# Side-chain swaps in a nanobody against acyl carrier protein phosphodiesterase

Target, acyl carrier protein phosphodiesterase (possibly a single domain): MNYLAHLHLGGQRPGQLLGSLYGDFVKGRLQGQFDPEIEAAIQLHRSIDVFTDRHPLVDVALSRFSLTRRRYAGIVLDVFFDHCLARDWTLYADRSLELFTSDVYRVLSNEPQLPERLARIAPHMMANDWLGSYQEFDVLEQVLRGISRRLSKPEELAAAMQELRVLYEPLSEDFRLFYPLLQNFSQNHQTA

Starting nanobody: QVQLVESGGGSAQPGGSLRLSCAVSGSNIDVYESGWFRQAPGKQRELVARIRLFPGTTNYADSVKGRFTISRDNGWNTVYLQSNSLKPEDSAVYYCNVDIVFPNDWDDYEYWGQGTQVTVSS

Structure prediction before any mutation:
Amino acid sequence: MNYLAHLHLGGQRPGQLLGSLYGDFVKGRLQGQFDPEIEAAIQLHRSIDVFTDRHPLVDVALSRFSLTRRRYAGIVLDVFFDHCLARDWTLYADRSLELFTSDVYRVLSNEPQLPERLARIAPHMMANDWLGSYQEFDVLEQVLRGISRRLSKPEELAAAMQELRVLYEPLSEDFRLFYPLLQNFSQNHQTA
Amino acid sequence: QVQLVESGGGSAQPGGSLRLSCAVSGSNIDVYESGWFRQAPGKQRELVARIRLFPGTTNYADSVKGRFTISRDNGWNTVYLQSNSLKPEDSAVYYCNVDIVFPNDWDDYEYWGQGTQVTVSS
């Protein structure tokens, strides 16, 4: 899963929102360097990714791609699923996407000790509402281009938008079947 | 693709002025931080001046305070160094440096210019 989904699944308390986002910025074993609530949310972030990567419905979605490399298809699918969540937000959440993203941005603004990379980009993310922008399918080109700057073959992710246009409806249905199962998994792990 | 084009270097007399420019080109980029560095022969590259978009601060090397002014164009990708009261010690290759954020890219990127020579006669 990608940034928006992790924030949506991880709980709505400030430490839960921080930890859900930190999961993509903090590597290695957690050793008490963060508040317990933040560390629990980082662990949940990691468990969500393991559950997603092992799930048969995700394997069905990945099999629709004509791509030769599984890691590439997985990256594209994670980004597309954040679009599906943003597009259909009212089916999965009690408050509007605008209110949710505003709350996330308020929590980020109030935190004095963000991970260094997150701290550098956060003002730009908040000013341009990157999380809310996932509603627009065409924004995914910018998201994938950003990921590709860190990959050896950036042109392969540019071709992914054409494939997503063809697969748009089948992959949207895969998300509708999968996401409620992931929500249930995440809720059960928060209460355990 | 991001490109940096430096201009405004050249020769000056002691007490003279030069205005260095760095034009940053690229689609849909935010220049978060811009700076000028310089390197004289046999010396390490040193910060001369920098300007940050957030919170909008400037910093200067002690050797240039009160003489040099860094600025940027509104909504642009051009940074300037107005270099007044030049001294022979200011002779160096001057490099533009920028940090850029791209839309929906959860990382940032550093770029350097090719350098422009400033020579102040002794």
């Amino acid at each position: 899963m990608n940034y928006l989904a992790h924030l949506h699944l991880g709980g709505q308390r400030p430490g839960q929102l921080l930890g859900s986002l930190y999961g993509d910025f903090v590597k290695g074993r957690l050793q008490g360097q963060f508040d317990p609530e933040i560390e629990a949310a980082i662990q949940l972030h990691r468990s969500i990714d393991v559950f997603t990567d092992r799930h048969p419905l995700v394997d069905v979605a990945l099999s629709r791609f004509s791509l030769t490399r599984r890691r590439y298809a997985g990256i594209v699918l994670d980004v597309f699923f954040d679009h599906c969540l943003a597009r259909d937000w009212t089916l999965y959440a009690d408050r509007s996407l605008e209110l949710f993203t505003s709350d996330v941005y308020r929590v980020l603004s109030n935190e004095p000790q963000l991970p260094e990379r997150l701290a550098r980009i956060a003002p730009h993310m908040m000013a341009n509402d990157w999380l809310g922008s996932y509603q627009e399918f065409d924004v995914l080109e910018q998201v994938l281009r950003g990921i590709s700057r860190r990959l050896s073959k950036p042109e392969e992710l540019a071709a992914a938008m054409q494939e997503l246009r063809v697969l748009y409806e089948p992959l949207s249905e895969d998300f509708r079947l999968f996401y409620p199962l992931l929500q249930n998994f995440s809720q059960n792990h928060q209460t355990a | 693709q991001v490109q940096l084009v430096e201009s405004g270097g050249g020769s000056a007399q002691p007490g003279g002025s030069l205005r260095l420019s760095c034009a940053v080109s690229g689609s849909n980029i935010d220049v978060y931080e811009s700076g000028w560095f310089r390197q004289a022969p046999g010396k390490q590259r040193e910060l001369v001046a920098r300007i940050r978009l957030f919170p909008g601060t400037t910093n200067y090397a002690d050797s240039v305070k009160g003489r040099f002014t860094i600025s940027r164009d509104n909504g642009w990708n051009t940074v300037y160094l107005q270099s007044n009261s030049l001294k022979p010690e200011d002779s160096a290759v001057y490099y533009c440096n920028v940090d850029i954020v791209f839309p929906n890219d959860w990382d940032d990127y550093e770029y350097w210019g090719q350098g422009t020579q400033v020579t102040v006669s002794s």

Residues are numbered sequentially along each chain, without an antibody numbering scheme. All structures and effects on binding are computed, and none has been tested experimentally.

The target site is helical. It combines a hydrophobic patch (Y3, L21, F25, I121, M125, W130, L131) with the basic residues R117, R120, R149 and R150. The nanobody engages it mainly through CDR3, setting W106 against the patch and D105, D107 and D108 against the arginines. Each round modifies the baseline, the best design so far.

## 1. D107Y

Nanobody D107 forms a salt bridge with target R117. Swapping it for tyrosine leaves predicted affinity about the same, and the baseline stands. Y107 lies against target R117 and R150, so the ring's contacts may offset the lost charge pair.

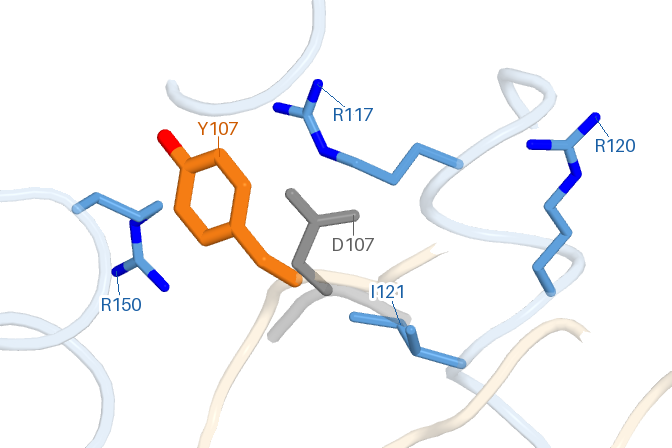
D107Y near target R117 and R150, with the old side chain gray, the new one orange and target residues blue. Only one of the repeated predictions is pictured each time, with dashes for its possible hydrogen bonds; the text counts only contacts that most of the models share.

## 2. D105N

Nanobody D105 rests on target G146 and pairs with R149 and R150. The swap is disfavored by the calculation and dropped. No reliable binding geometry emerges. Asparagine keeps the shape of aspartate without its charge, which suggests that the charge matters here.

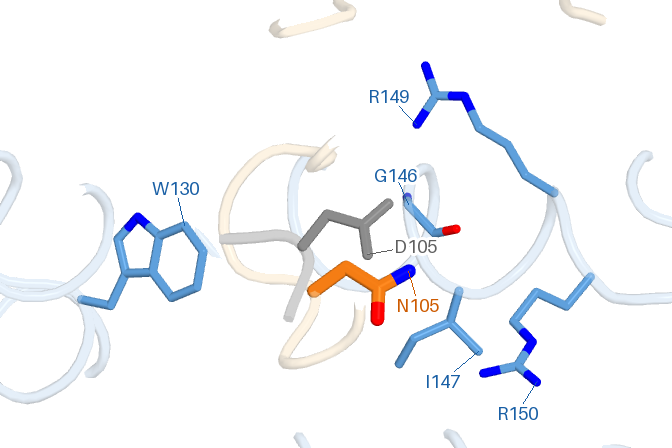
D105N near target G146, R149 and R150.

## 3. V101I

Nanobody V101 contacts target H124 and W130. Isoleucine is predicted to be tolerated, without a gain that would change the baseline. Its extra carbon reaches target I121, but this apparently adds little.

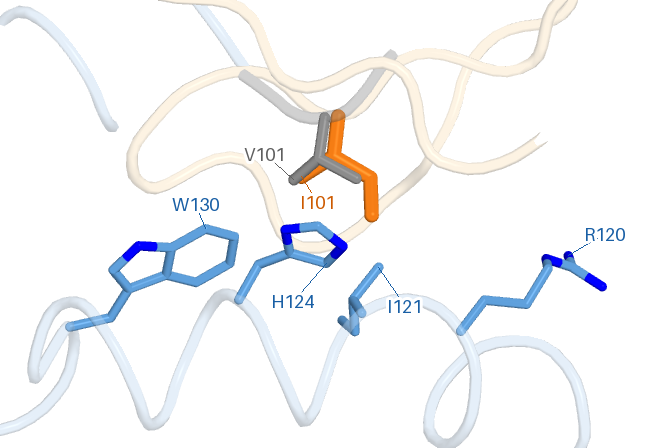
V101I near target I121, H124 and W130.

## 4. F102Y+N104I

Nanobody F102 lies against target R149, while N104 contacts W130, Q142 and V143 and hydrogen-bonds to S133. The pair is predicted to be severely damaging and is discarded. The modelled complex is too uncertain to inspect. Isoleucine cannot supply the side-chain hydrogen bond, a plausible cause, but the tyrosine may also contribute.

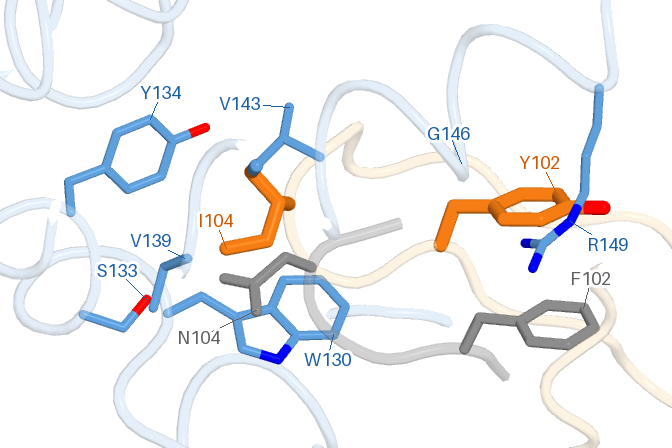
F102Y+N104I near target W130, S133, V143 and R149.

## 5. D30G+V101I

Nanobody D30, in CDR1, only grazes target H124 and N128; V101 contacts H124 and W130. Predicted affinity increases, and both swaps enter the baseline.

G30 still brushes H124, and I101 again reaches I121. Nanobody F54 loses contact with H124, and D108 fits less closely against R120. Since V101I alone was neutral, D30G appears responsible, by itself or together with it. Glycine may let CDR1 relax, though the contacts offer no clear explanation.

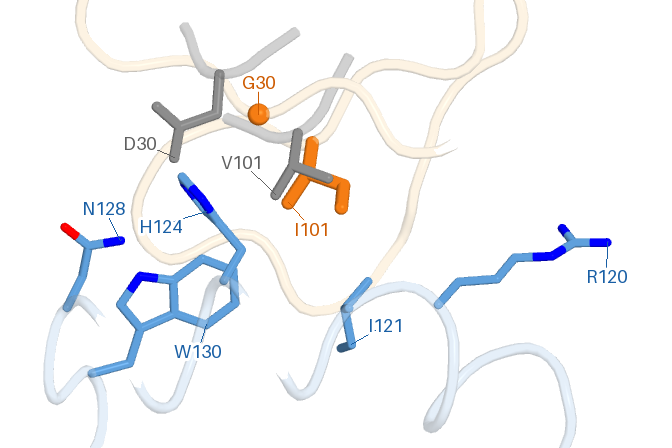
D30G+V101I near target I121, H124, N128 and W130.

## 6. N104Q

Nanobody N104 hydrogen-bonds to target S133 beside W130, Q142 and V143. With glutamine the predicted effect is strongly negative, so asparagine stays. The variant cannot be placed reliably on the target. The amide survives but sits one carbon further out, suggesting that space here is tight.

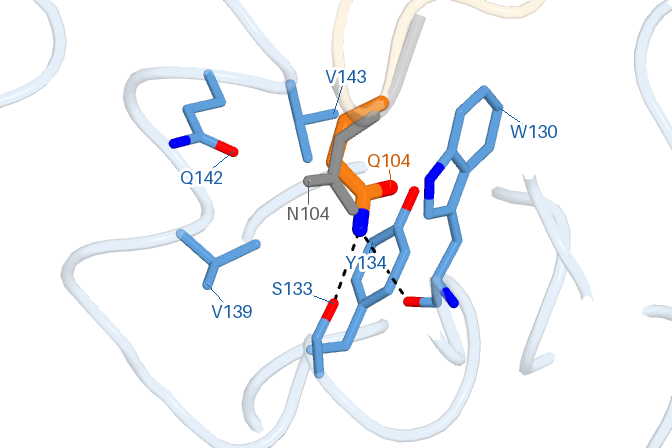
N104Q near target W130, S133, Q142 and V143.

## 7. D107Y

Nanobody D107 still pairs with target R117, now in a baseline carrying G30 and I101. The swap is favored by the calculation and carried forward.

Y107 again meets R117 and R150, whose flat, charged ends suit an aromatic ring. Nanobody W106 gains a backbone hydrogen bond to R117 while losing contact with I121, and D108 settles back against R120. The contrast with round 1 suggests that the tyrosine's value depends on how the surrounding loops sit.

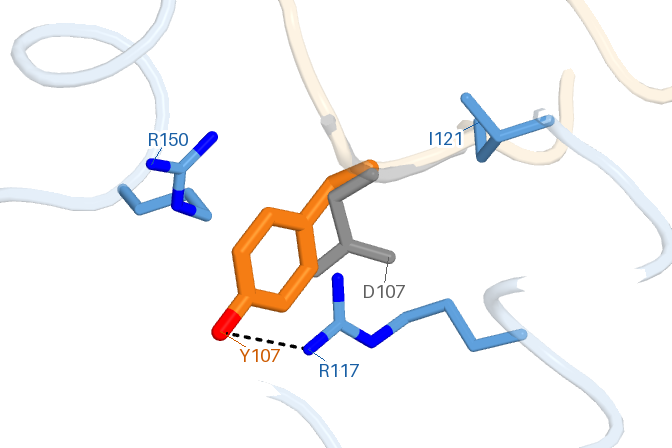
D107Y near target R117, I121 and R150.

## 8. Y32P

Nanobody Y32, in CDR1, leans on target R120 in the current baseline. The proline variant ranks higher in the calculation and becomes the baseline. P32 makes only glancing contact with R120, and nanobody D108 loses its close fit there while keeping the salt bridge. Contacts do not account for the gain; proline may restrain CDR1 in a useful shape.

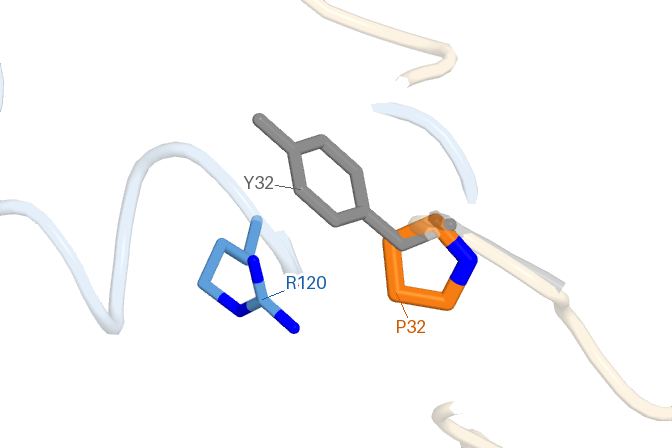
Y32P near target R120.

## 9. D108L

Nanobody D108 forms a salt bridge with target R120. Predicted affinity hardly moves with leucine, and D108 is retained. L108 nestles against target R117, R120 and I121, so nonpolar contact with the arginine stems and isoleucine seems to replace the charge pair evenly.

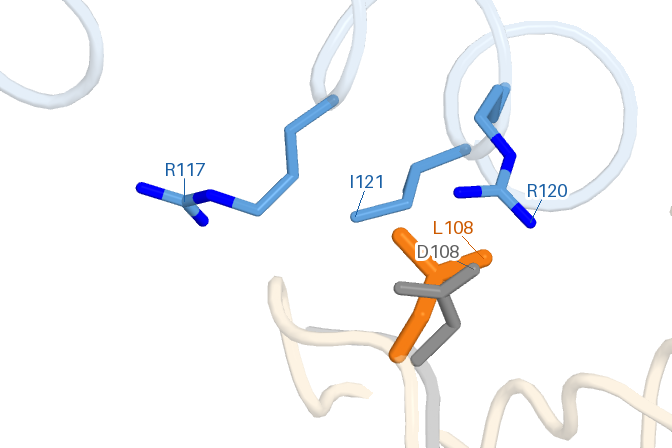
D108L near target R117, R120 and I121.

## 10. P32W+Y109R

Nanobody P32 skims target R120, while Y109 lies along R149 and R150 and hydrogen-bonds to the latter. Predicted affinity decreases sharply, and neither swap is kept. No trustworthy arrangement is found. R109 would bring positive charge to the target's arginines, and W32 would replace a rigid residue with a bulky one; either could be the cause.

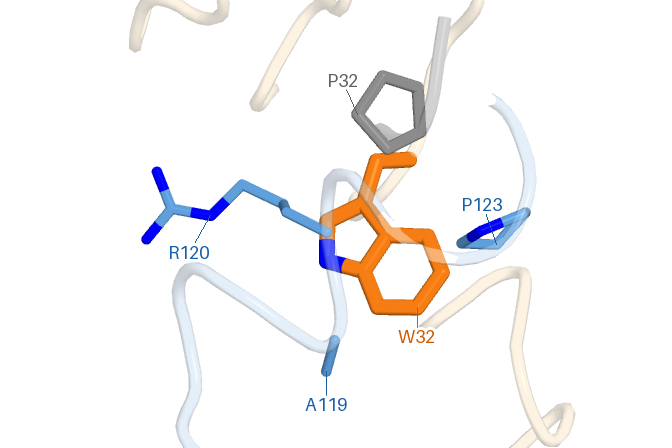
P32W near target A119, R120 and P123.

## 11. I101V+F102W

Nanobody I101 contacts target I121, H124 and W130, and F102 contacts R149. The combination ranks lower in the calculation, leaving the baseline intact. Both new residues keep the same partners, and nanobody D108 moves closer against R120, so the loss is not evident from the contacts. Given the neutral result of round 3, the larger W102 is the likelier cause, though it is never tested alone.

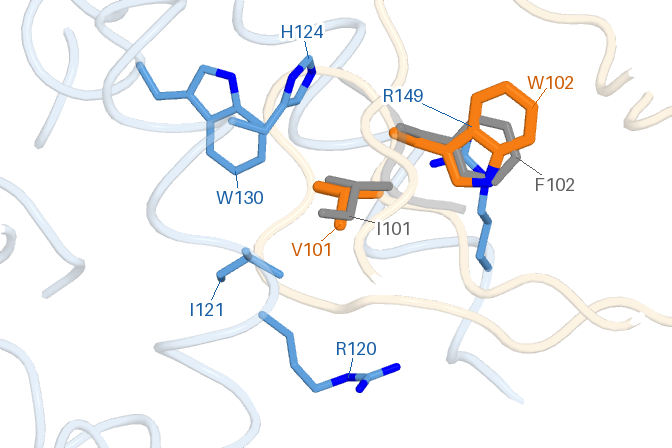
I101V+F102W near target I121, H124, W130 and R149.

## 12. Y109F

Nanobody Y109 rests against target R149 and R150, with a hydrogen bond to R150. The predicted effect is negative, and tyrosine remains. F109 touches both arginines but lacks the hydrogen bond, implying that the hydroxyl contributes beyond the ring.

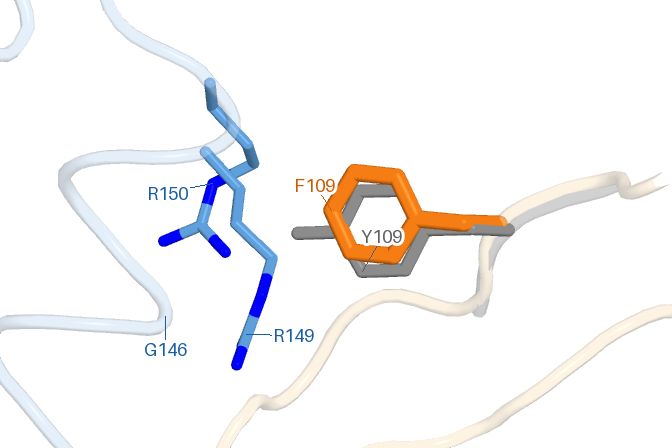
Y109F near target R149 and R150.

## 13. Y107R

Nanobody Y107 contacts target R117 and R150. The calculation strongly disfavors arginine, which is not adopted, and yields no dependable model of the complex. Charge repulsion is the likely reason, since this position accommodates both an acid and a neutral ring.

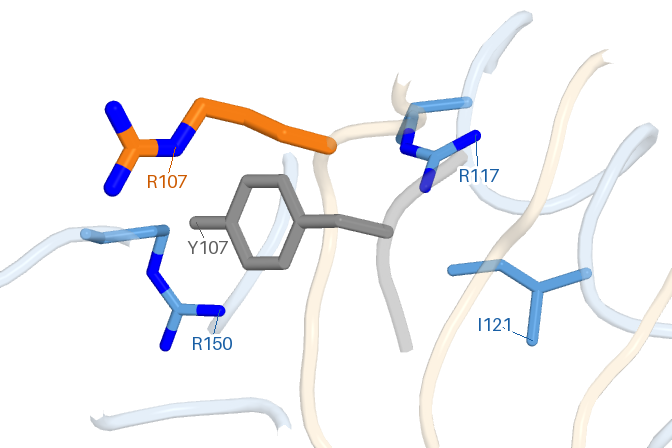
Y107R near target R117 and R150.

## 14. N104T+D108Y

Nanobody N104 contacts target W130, Q142 and V143 and hydrogen-bonds to S133; D108 pairs with R120. Together the swaps are predicted to be tolerated, and the baseline is unchanged.

T104 keeps W130 and V143, loses Q142 and S133, and hydrogen-bonds to the V143 backbone instead. Y108 covers R117, R120 and I121, much as leucine did. Position 104 may accept a small polar residue with a different bonding partner, although opposing effects of the two swaps could be cancelling.

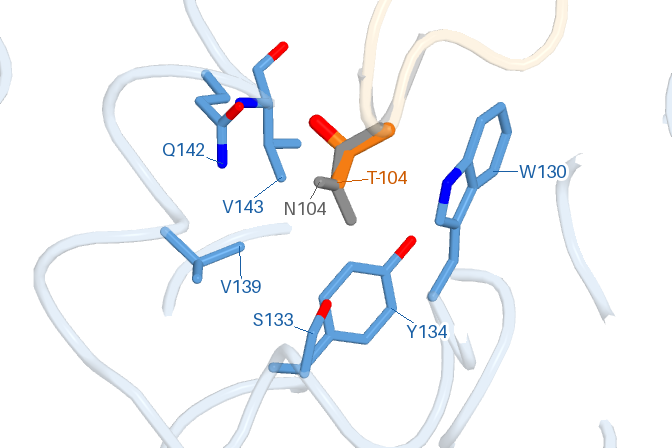
N104T near target W130, S133 and V143.

## 15. G30S+D108E

Nanobody G30 lightly touches target H124, and D108 forms its salt bridge with R120. Predicted affinity decreases, and the pair is set aside.

S30 presses closer to H124, and E108 lies against R120 with the salt bridge preserved. However, nanobody N28 loses its backbone hydrogen bond to H124, and W106 its hydrogen bond to target Y134. These losses may explain the decline, but neither swap can be singled out.

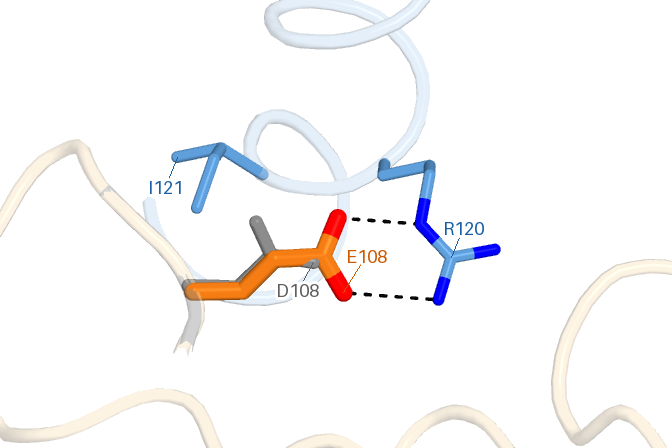
D108E near target R120 and I121.

## What the target wants from a binder

The best design is the baseline from round 8, carrying D30G+Y32P+V101I+D107Y. Its predicted affinity is much higher than the starting nanobody's, and its interface is modelled with confidence.

Final nanobody: QVQLVESGGGSAQPGGSLRLSCAVSGSNIGVPESGWFRQAPGKQRELVARIRLFPGTTNYADSVKGRFTISRDNGWNTVYLQSNSLKPEDSAVYYCNVDIIFPNDWYDYEYWGQGTQVTVSS

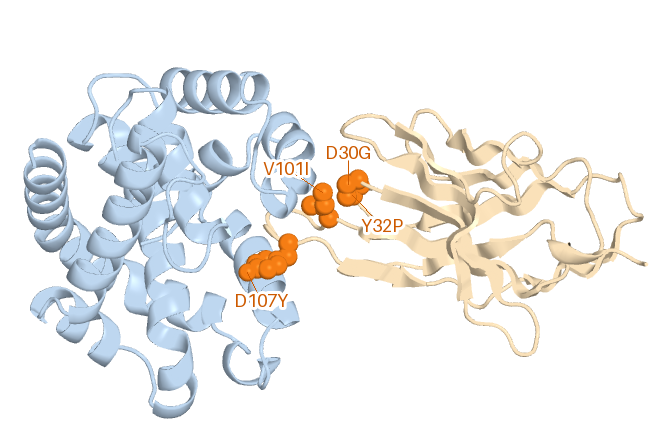
The final complex, with the target pale blue, the nanobody pale orange and side chains that differ from the start as orange spheres.

CDR3 carries most of the modelled interface. Nanobody W106 occupies the hydrophobic patch and hydrogen-bonds to target R117 and Y134, although no swap tests its importance. Around it, the predictions favor an acid at 105 for target R149 and R150, tyrosine at 107 against R117 and R150, and tyrosine with its hydroxyl at 109. Position 104 appears to need a compact hydrogen-bonding side chain, and 101 a branched hydrophobic one. Phenylalanine remains the best-supported choice at 102.

Position 108 is more permissive, accepting aspartate or leucine and possibly tyrosine, perhaps because nanobody E33 and D99 also pair with target R120. In CDR1, the predictions favor glycine at 30 and proline at 32, probably for loop shape rather than contact.

They argue against placing positive charge near the target's arginines, neutralizing 105, lengthening 104 or removing the hydroxyl at 109.